Interviewer: The target is the lysozyme inhibitor LprI N-terminal domain-containing protein from Hymenobacter.

Target sequence: MMSRATTLTRALAERIQFNEAQFIAVKQLHLNMLTERRDLEILLNGASAEERDTQLSWAQQRYESELMFLLKPQQLVAYQALRTNLTAHRVK

Starting minibinder: NKKKKKRRDFVEKLQFLFDKIVLSILAFAIKTGIYSSDDDDLKSEIRFYRNIFKIILSNDEFSEEELIEKMFIIIRQLIEFIKSN

Structure prediction before any mutation:
Amino acid sequence: MMSRATTLTRALAERIQFNEAQFIAVKQLHLNMLTERRDLEILLNGASAEERDTQLSWAQQRYESELMFLLKPQQLVAYQALRTNLTAHRVK
Amino acid sequence: NKKKKKRRDFVEKLQFLFDKIVLSILAFAIKTGIYSSDDDDLKSEIRFYRNIFKIILSNDEFSEEELIEKMFIIIRQLIEFIKSN
Repeated sequence: MMSRATTLTRALAERIQFNEAQFIAVKQLHLNMLTERRDLEILLNGASAEERDTQLSWAQQRYESELMFLLKPQQLVAYQALRTNLTAHRVK
Repeated sequence: NKKKKKRRDFVEKLQFLFDKIVLSILAFAIKTGIYSSDDDDLKSEIRFYRNIFKIILSNDEFSEEELIEKMFIIIRQLIEFIKSN
């Protein structure tokens, strides 16, 4: 779990350019998010697709809200551009 | 319990120390003319790093020594911002 959190944080840092203080905080956020996602997958085993999508959407929104408090204004713009690009890939 | 109360007291004292250090740095930067006192960007930067430190302080997984180390990492980042402006 920690190594996955580090990998996610490094991947985001390549696009957004975190300083050391931000990296520490965002890595903690990613660890918490991965733990929550794992726990939700276990809890929602056997749940309907709609219920799973709703709960995972809530988890994603919570993560994104928390991430935005860790970003400076210019970084937030970069994150929104990255998020839009990732959403386009998912639709396809 | 005593361990949880001891931790909270430490965190409150460390937050207070961080605030004193940051205010001293700001006062020095303004007094020496390194930074203009009317710039909202410095105030915003200070608020940003204070928020990051608050989040770090809320993490029970960090030891007291690790919290002190991370406080100084944040202070260094703020000093670098001031030096670059």

Designer: All structures and binding effects here are computed predictions rather than measurements.

Interviewer: How does p.Glu45Val, in the binder's second helix, look for binding?

Designer: Poor; predicted binding deteriorates. Glu45 forms a salt bridge with the target's Lys72. Valine is short and uncharged, so it cannot pair with lysine, and the variant has no reliable docked position. The charge pair probably helps locate the binder. We keep the starting design as the working design.

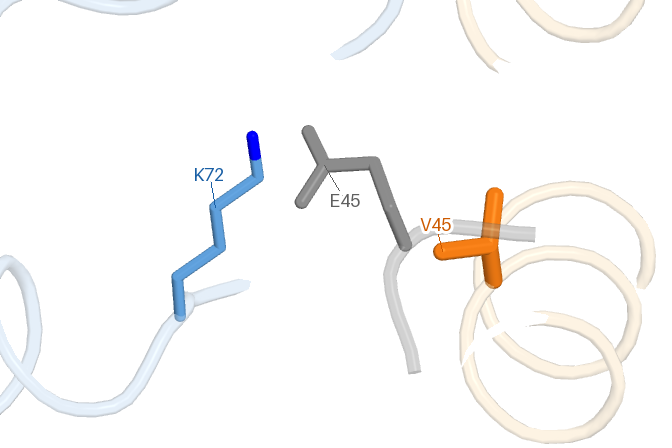
Binder replacement p.Glu45Val near target Lys72, with the old side chain gray, the new one orange and the target's residues blue. These views use one predicted model apiece and draw its polar contacts as dashes; some don't hold up in repeat predictions, and the text doesn't count them.

Interviewer: Is binding diminished with p.Ile55Met, further along that helix?

Designer: No; it is predicted to be greatly enhanced. Ile55 touches only the target's Leu70, whereas methionine also reaches Ala25, Gln28 and Leu29. Nearby, binder Asn51 gains contact with target Phe69, Ile52 with Leu70, and Ile56 with Ala25. A long, flexible side chain seems to fit this largely nonpolar patch and let the helix settle. This becomes the working design.

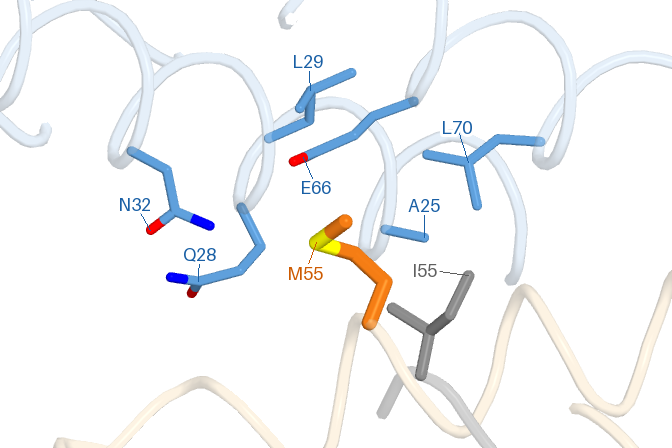
p.Ile55Met with target Ala25, Gln28, Leu29, Asn32, Glu66 and Leu70.

Interviewer: Would you expect p.Phe62Ile, in the loop after the second helix, to loosen the binder's hold?

Designer: Yes, it loosens in the prediction. Phe62 rests against the target's Ile24, while isoleucine makes no lasting contact. Both are hydrophobic, so the ring's reach and breadth are probably what count. Phe62 stays.

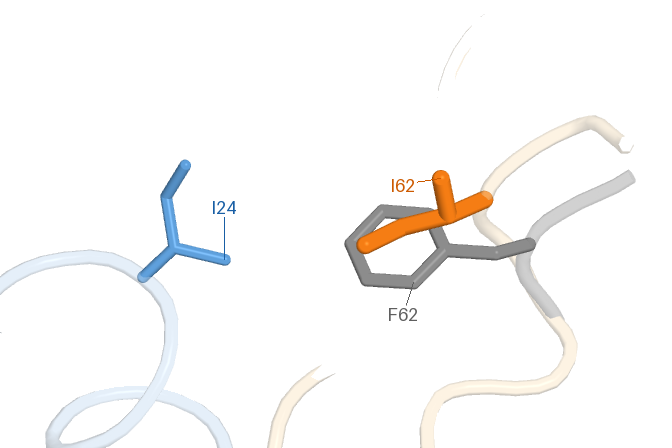
p.Phe62Ile beside target Ile24.

Interviewer: Classify the effect of p.Tyr49Asp, in the second helix, as increased, decreased or unchanged binding.

Designer: Sharply decreased, by prediction. Tyr49 hydrogen-bonds to the target's Asn19, and with aspartate the binder finds no convincing placement. Aspartate can accept hydrogen bonds, but it is much shorter and substitutes a charge for an aromatic ring, so it likely cannot span the gap. We keep Tyr49.

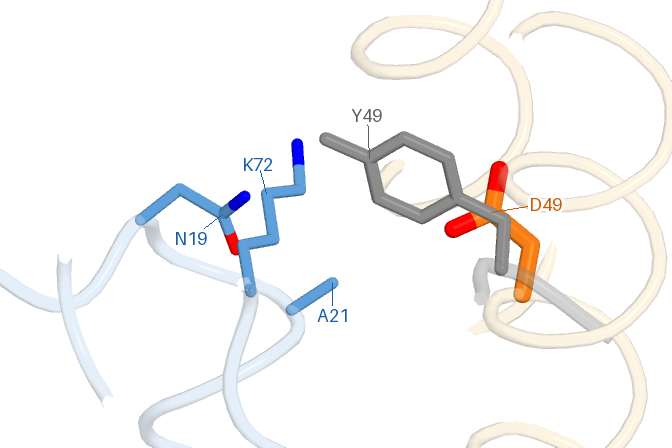
p.Tyr49Asp with target Asn19, Ala21 and Lys72.

Interviewer: Is binding lost with p.Asn59Ser, in the binder's loop?

Designer: No, a gain is predicted. Like asparagine, serine touches the target's Gln28 and hydrogen-bonds to it. The differences lie elsewhere: binder Glu61 forms a salt bridge with target Lys27, and binder Ile74 meets Ala21, while binder Gln77 loses its contact with Asn19. The smaller side chain may let the loop sit more comfortably while keeping its polar partner. Ser59 joins the working design.

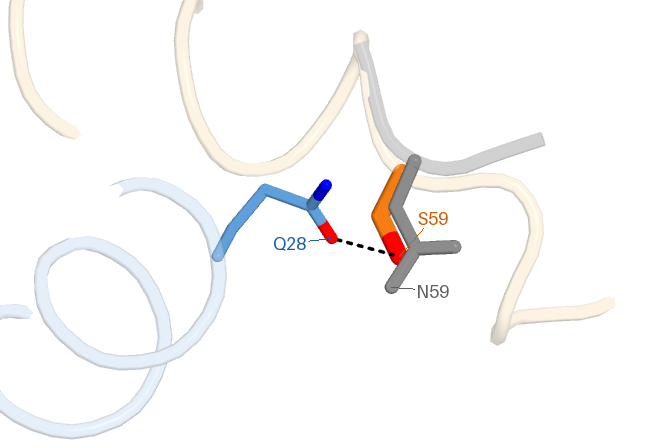
p.Asn59Ser beside target Gln28.

Interviewer: Label p.Met55Ile, which restores the original residue alongside Ser59, as gain, loss or neutral.

Designer: A large predicted loss. Isoleucine touches the target's Ala25, Gln28 and Leu70 but misses Leu29. The Glu61 salt bridge goes, as do binder Phe62's contact with Ile24 and Ile74's with Ala21. New contacts from binder Tyr49, Ile73 and Gln77 do not compensate. A shorter, branched side chain apparently seats the binder less well, so Met55 stays.

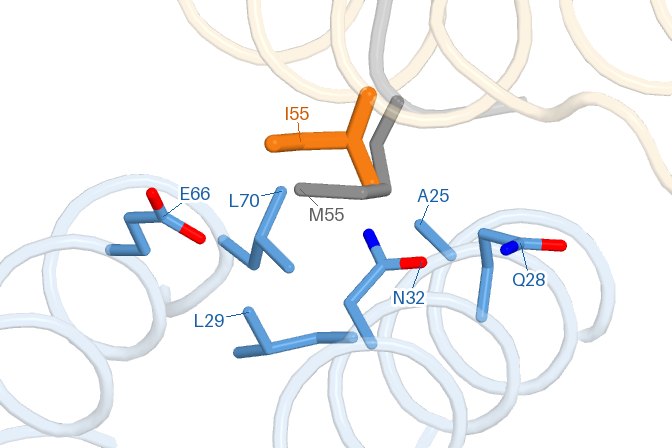
p.Met55Ile with target Ala25, Gln28, Leu29, Asn32, Glu66 and Leu70.

Interviewer: How does p.Phe48Ile, in the second helix, look for binding?

Designer: Unremarkable, with predicted binding about the same. Phe48 lies against the target's Gln22, Leu70, Leu71 and Lys72, and isoleucine retains only Leu71 and Lys72. Binder Met55 also loses Leo70's neighbouring surface as a contact, but binder Tyr49 now touches and hydrogen-bonds to Lys72, which may offset the losses. A ring seems dispensable here, though with no clear advantage to changing it, Phe48 remains.

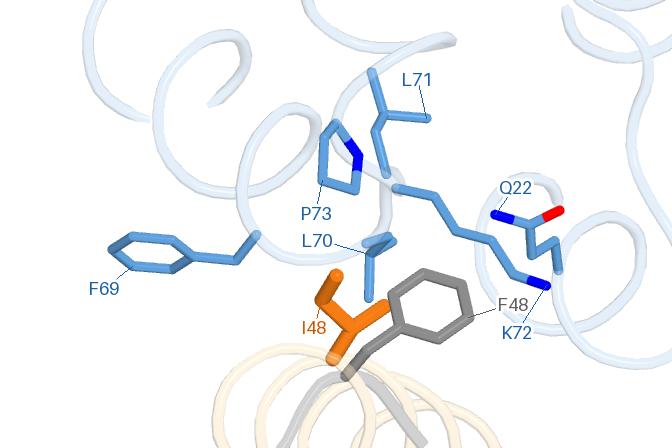
p.Phe48Ile with target Gln22, Phe69, Leu70, Leu71, Lys72 and Pro73.

Interviewer: Is binding diminished in the p.Leu23Glu/p.Ile73Val/p.Gln77Asp variant?

Designer: No, it is computed to be essentially undiminished. Position 23, in the binder's first helix, has no steady contact with either side chain. In the third helix, Ile73 only grazes the target's Glu20, and Gln77 only brushes Asn19, Glu20 and Ala21. Their shorter replacements fall out of contact, and binder Tyr49 loses its hydrogen bond to Asn19. Such marginal third-helix contacts may contribute little at this stage. None of these replacements is adopted.

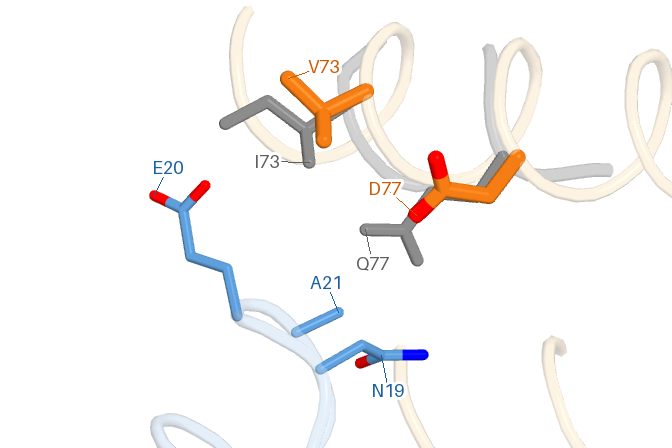
p.Ile73Val and p.Gln77Asp with target Asn19, Glu20 and Ala21.

Interviewer: Would you expect p.Met55Leu to loosen the hold?

Designer: Yes, it is expected to loosen greatly. Leucine touches the same target residues as methionine, Ala25, Gln28, Leu29 and Leu70, so its own contacts do not explain this. Around it, binder Asn51 loses Phe69, Ile52 loses Leu70, and Glu61 gives up its salt bridge, although contacts appear with target Asn19, Ala21 and Leu31. As with isoleucine, I infer that branching disturbs the fit of the helix. We retain Met55.

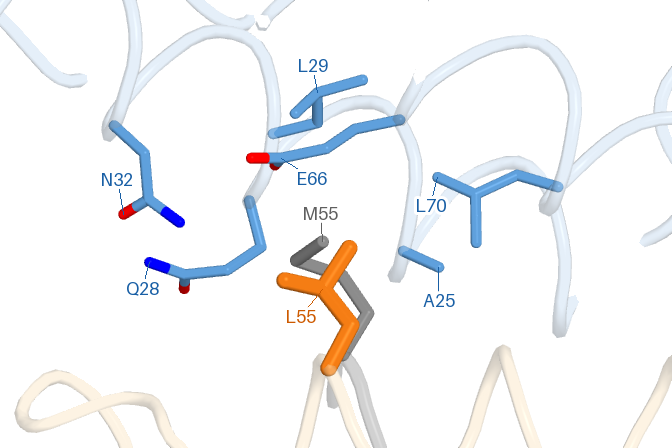
p.Met55Leu with target Ala25, Gln28, Leu29, Asn32, Glu66 and Leu70.

Interviewer: Classify the effect of p.Leu23Glu/p.Asp41Glu/p.Lys70His on binding.

Designer: Increased, in the prediction. Binder positions 23 and 41, in the first and second helices, make no steady contact before or after. In the third helix, His70 leans on the target's Ile24, as lysine did. Binder Gln77 gains hydrogen bonds to Asn19 and the backbone of Ala21, Glu61 trades its Lys27 salt bridge for contact with Leu31, and Ile74 leaves Ala21. The hydrogen bonds may account for the gain, but no single replacement can be credited. All three enter the working design.

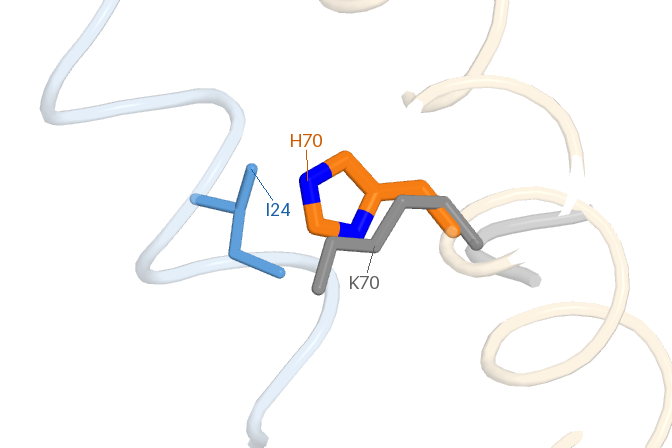
p.Lys70His beside target Ile24.

Interviewer: Is binding lost with p.Phe48Tyr?

Designer: Yes, predicted binding declines steeply. Tyrosine keeps phenylalanine's contacts with the target's Gln22, Leu70, Leu71 and Lys72, and even adds a hydrogen bond to Gln22. However, binder Tyr49 loses its bond to Asn19, and Glu61 leaves Met2 and Leu31 to pair with Lys27 again. Since the smaller, nonpolar isoleucine is tolerated, accommodating the hydroxyl may shift the binder unfavorably. Phe48 stays.

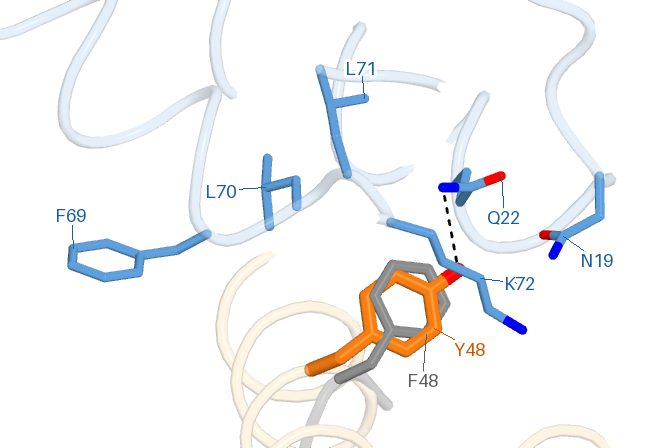
p.Phe48Tyr with target Asn19, Gln22, Phe69, Leu70, Leu71 and Lys72.

Interviewer: Label p.Ile52Gln, in the second helix, as gain, loss or neutral.

Designer: Loss, and the predicted drop is large. Ile52 nestles among the target's Ala21, Gln22, Ala25 and Leu70, in the middle of the interface. With glutamine, no dependable binding arrangement emerges. Burying an amide without good hydrogen-bond partners is costly, which is a plausible explanation on this mostly nonpolar surface. We keep Ile52.

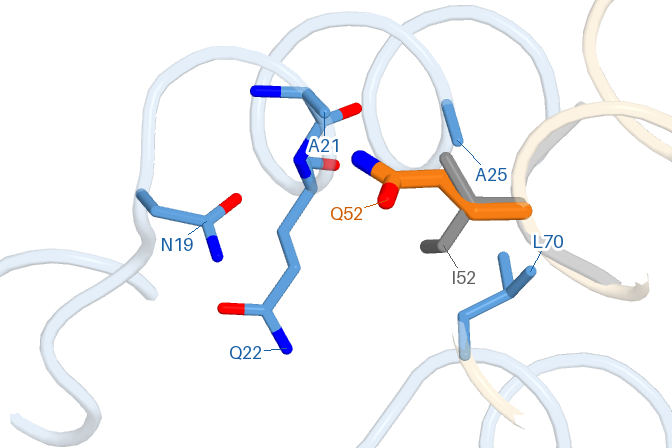
p.Ile52Gln, overlaid on the working design's pose, with target Asn19, Ala21, Gln22, Ala25 and Leu70.

Interviewer: How does p.Ile56Phe, a helical turn further on, look for binding?

Designer: Very poor; modelled binding deteriorates markedly. Both side chains touch the target's Ile24 and Ala25. With the ring, though, binder Ser59 loses its hydrogen bond to Gln28, Asn51 loses Phe69, and Glu61 loses Met2. New contacts from Glu61 to Gln28 and binder Ile73 to Ala21 do not make up for that. The extra bulk probably pushes its neighbors out of place. Ile56 is retained.

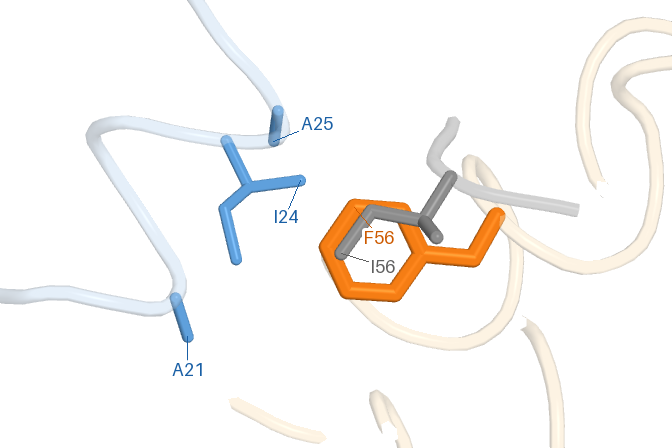
p.Ile56Phe with target Ala21, Ile24 and Ala25.

Interviewer: Is binding diminished with p.Ile73Val/p.Gln77Asp/p.Phe81Trp, all in the third helix?

Designer: Yes, it is predicted to be diminished. Val73 loses Ile73's contact with the target's Glu20, and Asp77 loses Gln77's hydrogen bonds to Asn19 and Ala21. Trp81 just skims Lys72, where phenylalanine made no steady contact. Binder His70 also leaves Ile24 and Glu61 leaves Leu31, while Ile74 regains Ala21. The replacements at 73 and 77 were tolerated in an earlier combination, but now there are firmer contacts to lose. That may be the difference, though tryptophan could also contribute. The working design stands.

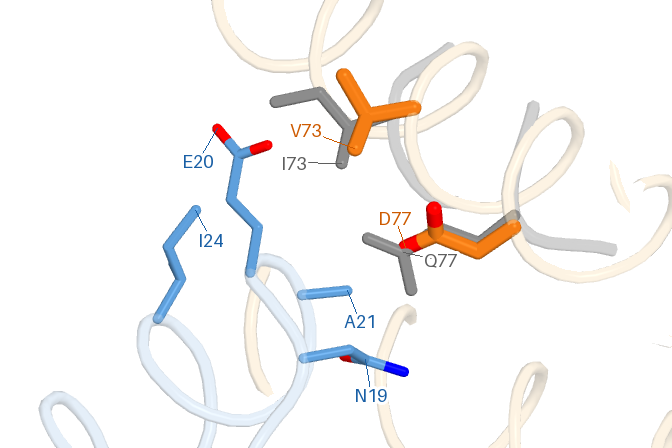
p.Ile73Val and p.Gln77Asp with target Asn19, Glu20, Ala21 and Ile24.

Interviewer: Would you expect p.Ser59Asp to loosen the hold?

Designer: Yes, the prediction is a much looser hold. Aspartate preserves serine's contact and hydrogen bond with the target's Gln28. Binder Glu61 loses Met2 and Ile73 gains Ala21, which hardly explains so large an effect. A negative charge may be costly to confine here, or may repel the nearby Glu61. Ser59 stays.

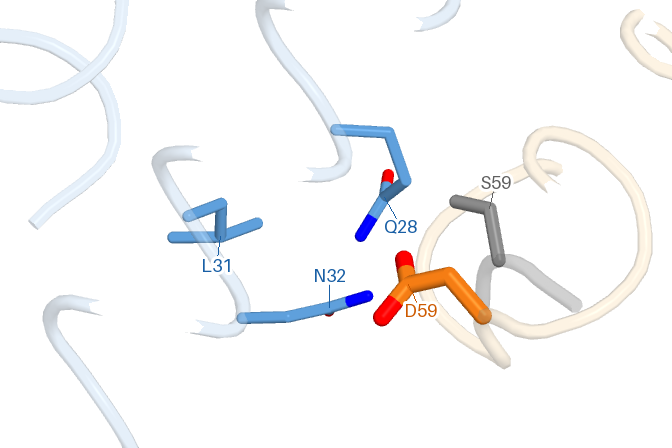
p.Ser59Asp with target Gln28, Leu31 and Asn32.

Interviewer: Classify the effect of p.Ser59Arg on binding.

Designer: Strongly decreased, as computed. Arginine still touches the target's Gln28, extends to Leu31 and Asn32, and hydrogen-bonds to Asn32 instead of Gln28. Binder Phe62 gains Gln28 and Ile73 gains Ala21, while Glu61 again loses Met2. Broader contact evidently need not mean a better fit. Considering asparagine and aspartate too, I infer that this position prefers a small, uncharged residue. We keep Ser59.

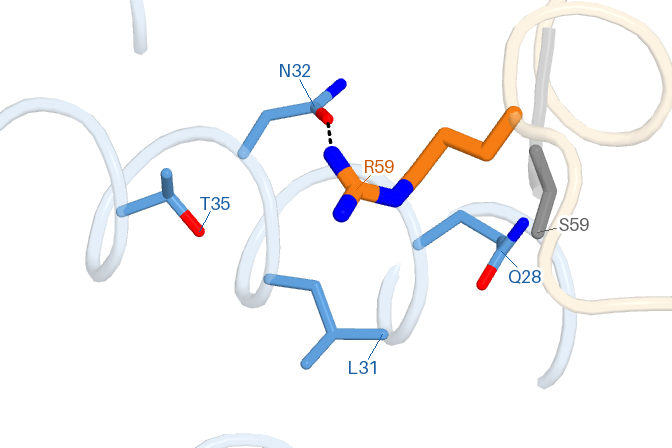
p.Ser59Arg with target Gln28, Leu31, Asn32 and Thr35.

Interviewer: Is binding lost with p.Phe48Glu/p.Met55Tyr/p.Glu61Asp?

Designer: Yes, predicted binding falls heavily, and the complex has no trustworthy geometry. Glu48 puts a charge where phenylalanine lay against the target's Leu70 and Leu71. Tyr55 brings a rigid ring to the patch around Ala25 and Leu29, and Asp61 shortens the loop side chain that reached Met2 and Leu31. Any of them could hurt, and their effects cannot be separated. None is carried forward.

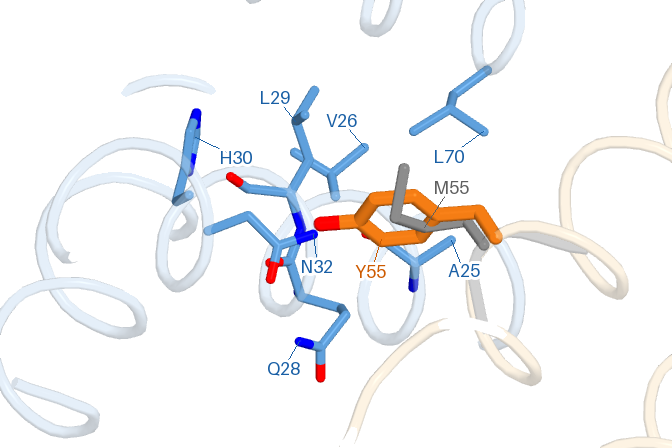
p.Met55Tyr, overlaid on the working design's pose, with target Ala25, Val26, Gln28, Leu29, His30, Asn32 and Leu70.

Interviewer: Which design comes out best overall?

Designer: The one carrying p.Leu23Glu/p.Asp41Glu/p.Ile55Met/p.Asn59Ser/p.Lys70His. It is predicted to bind far better than the starting design, with a confidently modelled interface.

Its sequence is: NKKKKKRRDFVEKLQFLFDKIVESILAFAIKTGIYSSDDDELKSEIRFYRNIFKMILSSDEFSEEELIEHMFIIIRQLIEFIKSN

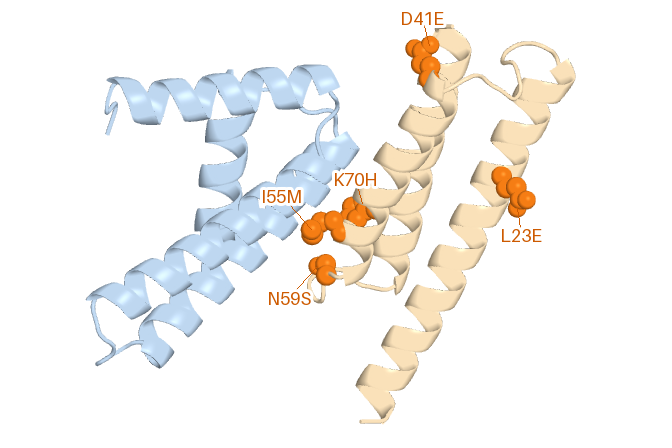
The final complex, with the target pale blue, the binder pale orange and side chains that differ from the start shown as orange spheres.

Interviewer: What does this target want from a binder?

Designer: The predictions favor a closely fitted hydrophobic face on the second helix. Unbranched Met55 covers the target's Ala25, Leu29 and Leu70, with nonpolar Ile52 beside it and moderately sized Ile56 against Ile24 and Ala25. Position 48 takes phenylalanine or isoleucine near target Leu71, and the loop's Phe62 supplies a ring for Ile24.

Around that core, they favor acidic Glu45 opposite target Lys72, long Tyr49 reaching Asn19, and small, neutral Ser59 bonding to Gln28. Binder Asn51 bonds to the backbone of Phe69 and Gln77 to Asn19 and the backbone of Ala21, though neither position is tested alone.

They argue against branching at 55, a polar residue at 52, added bulk at 56, a hydroxyl on the ring at 48, charge at 59, and valine at 45, aspartate at 49 or isoleucine at 62. An extra contact or hydrogen bond is no predicted benefit if the neighboring residues lose their fit.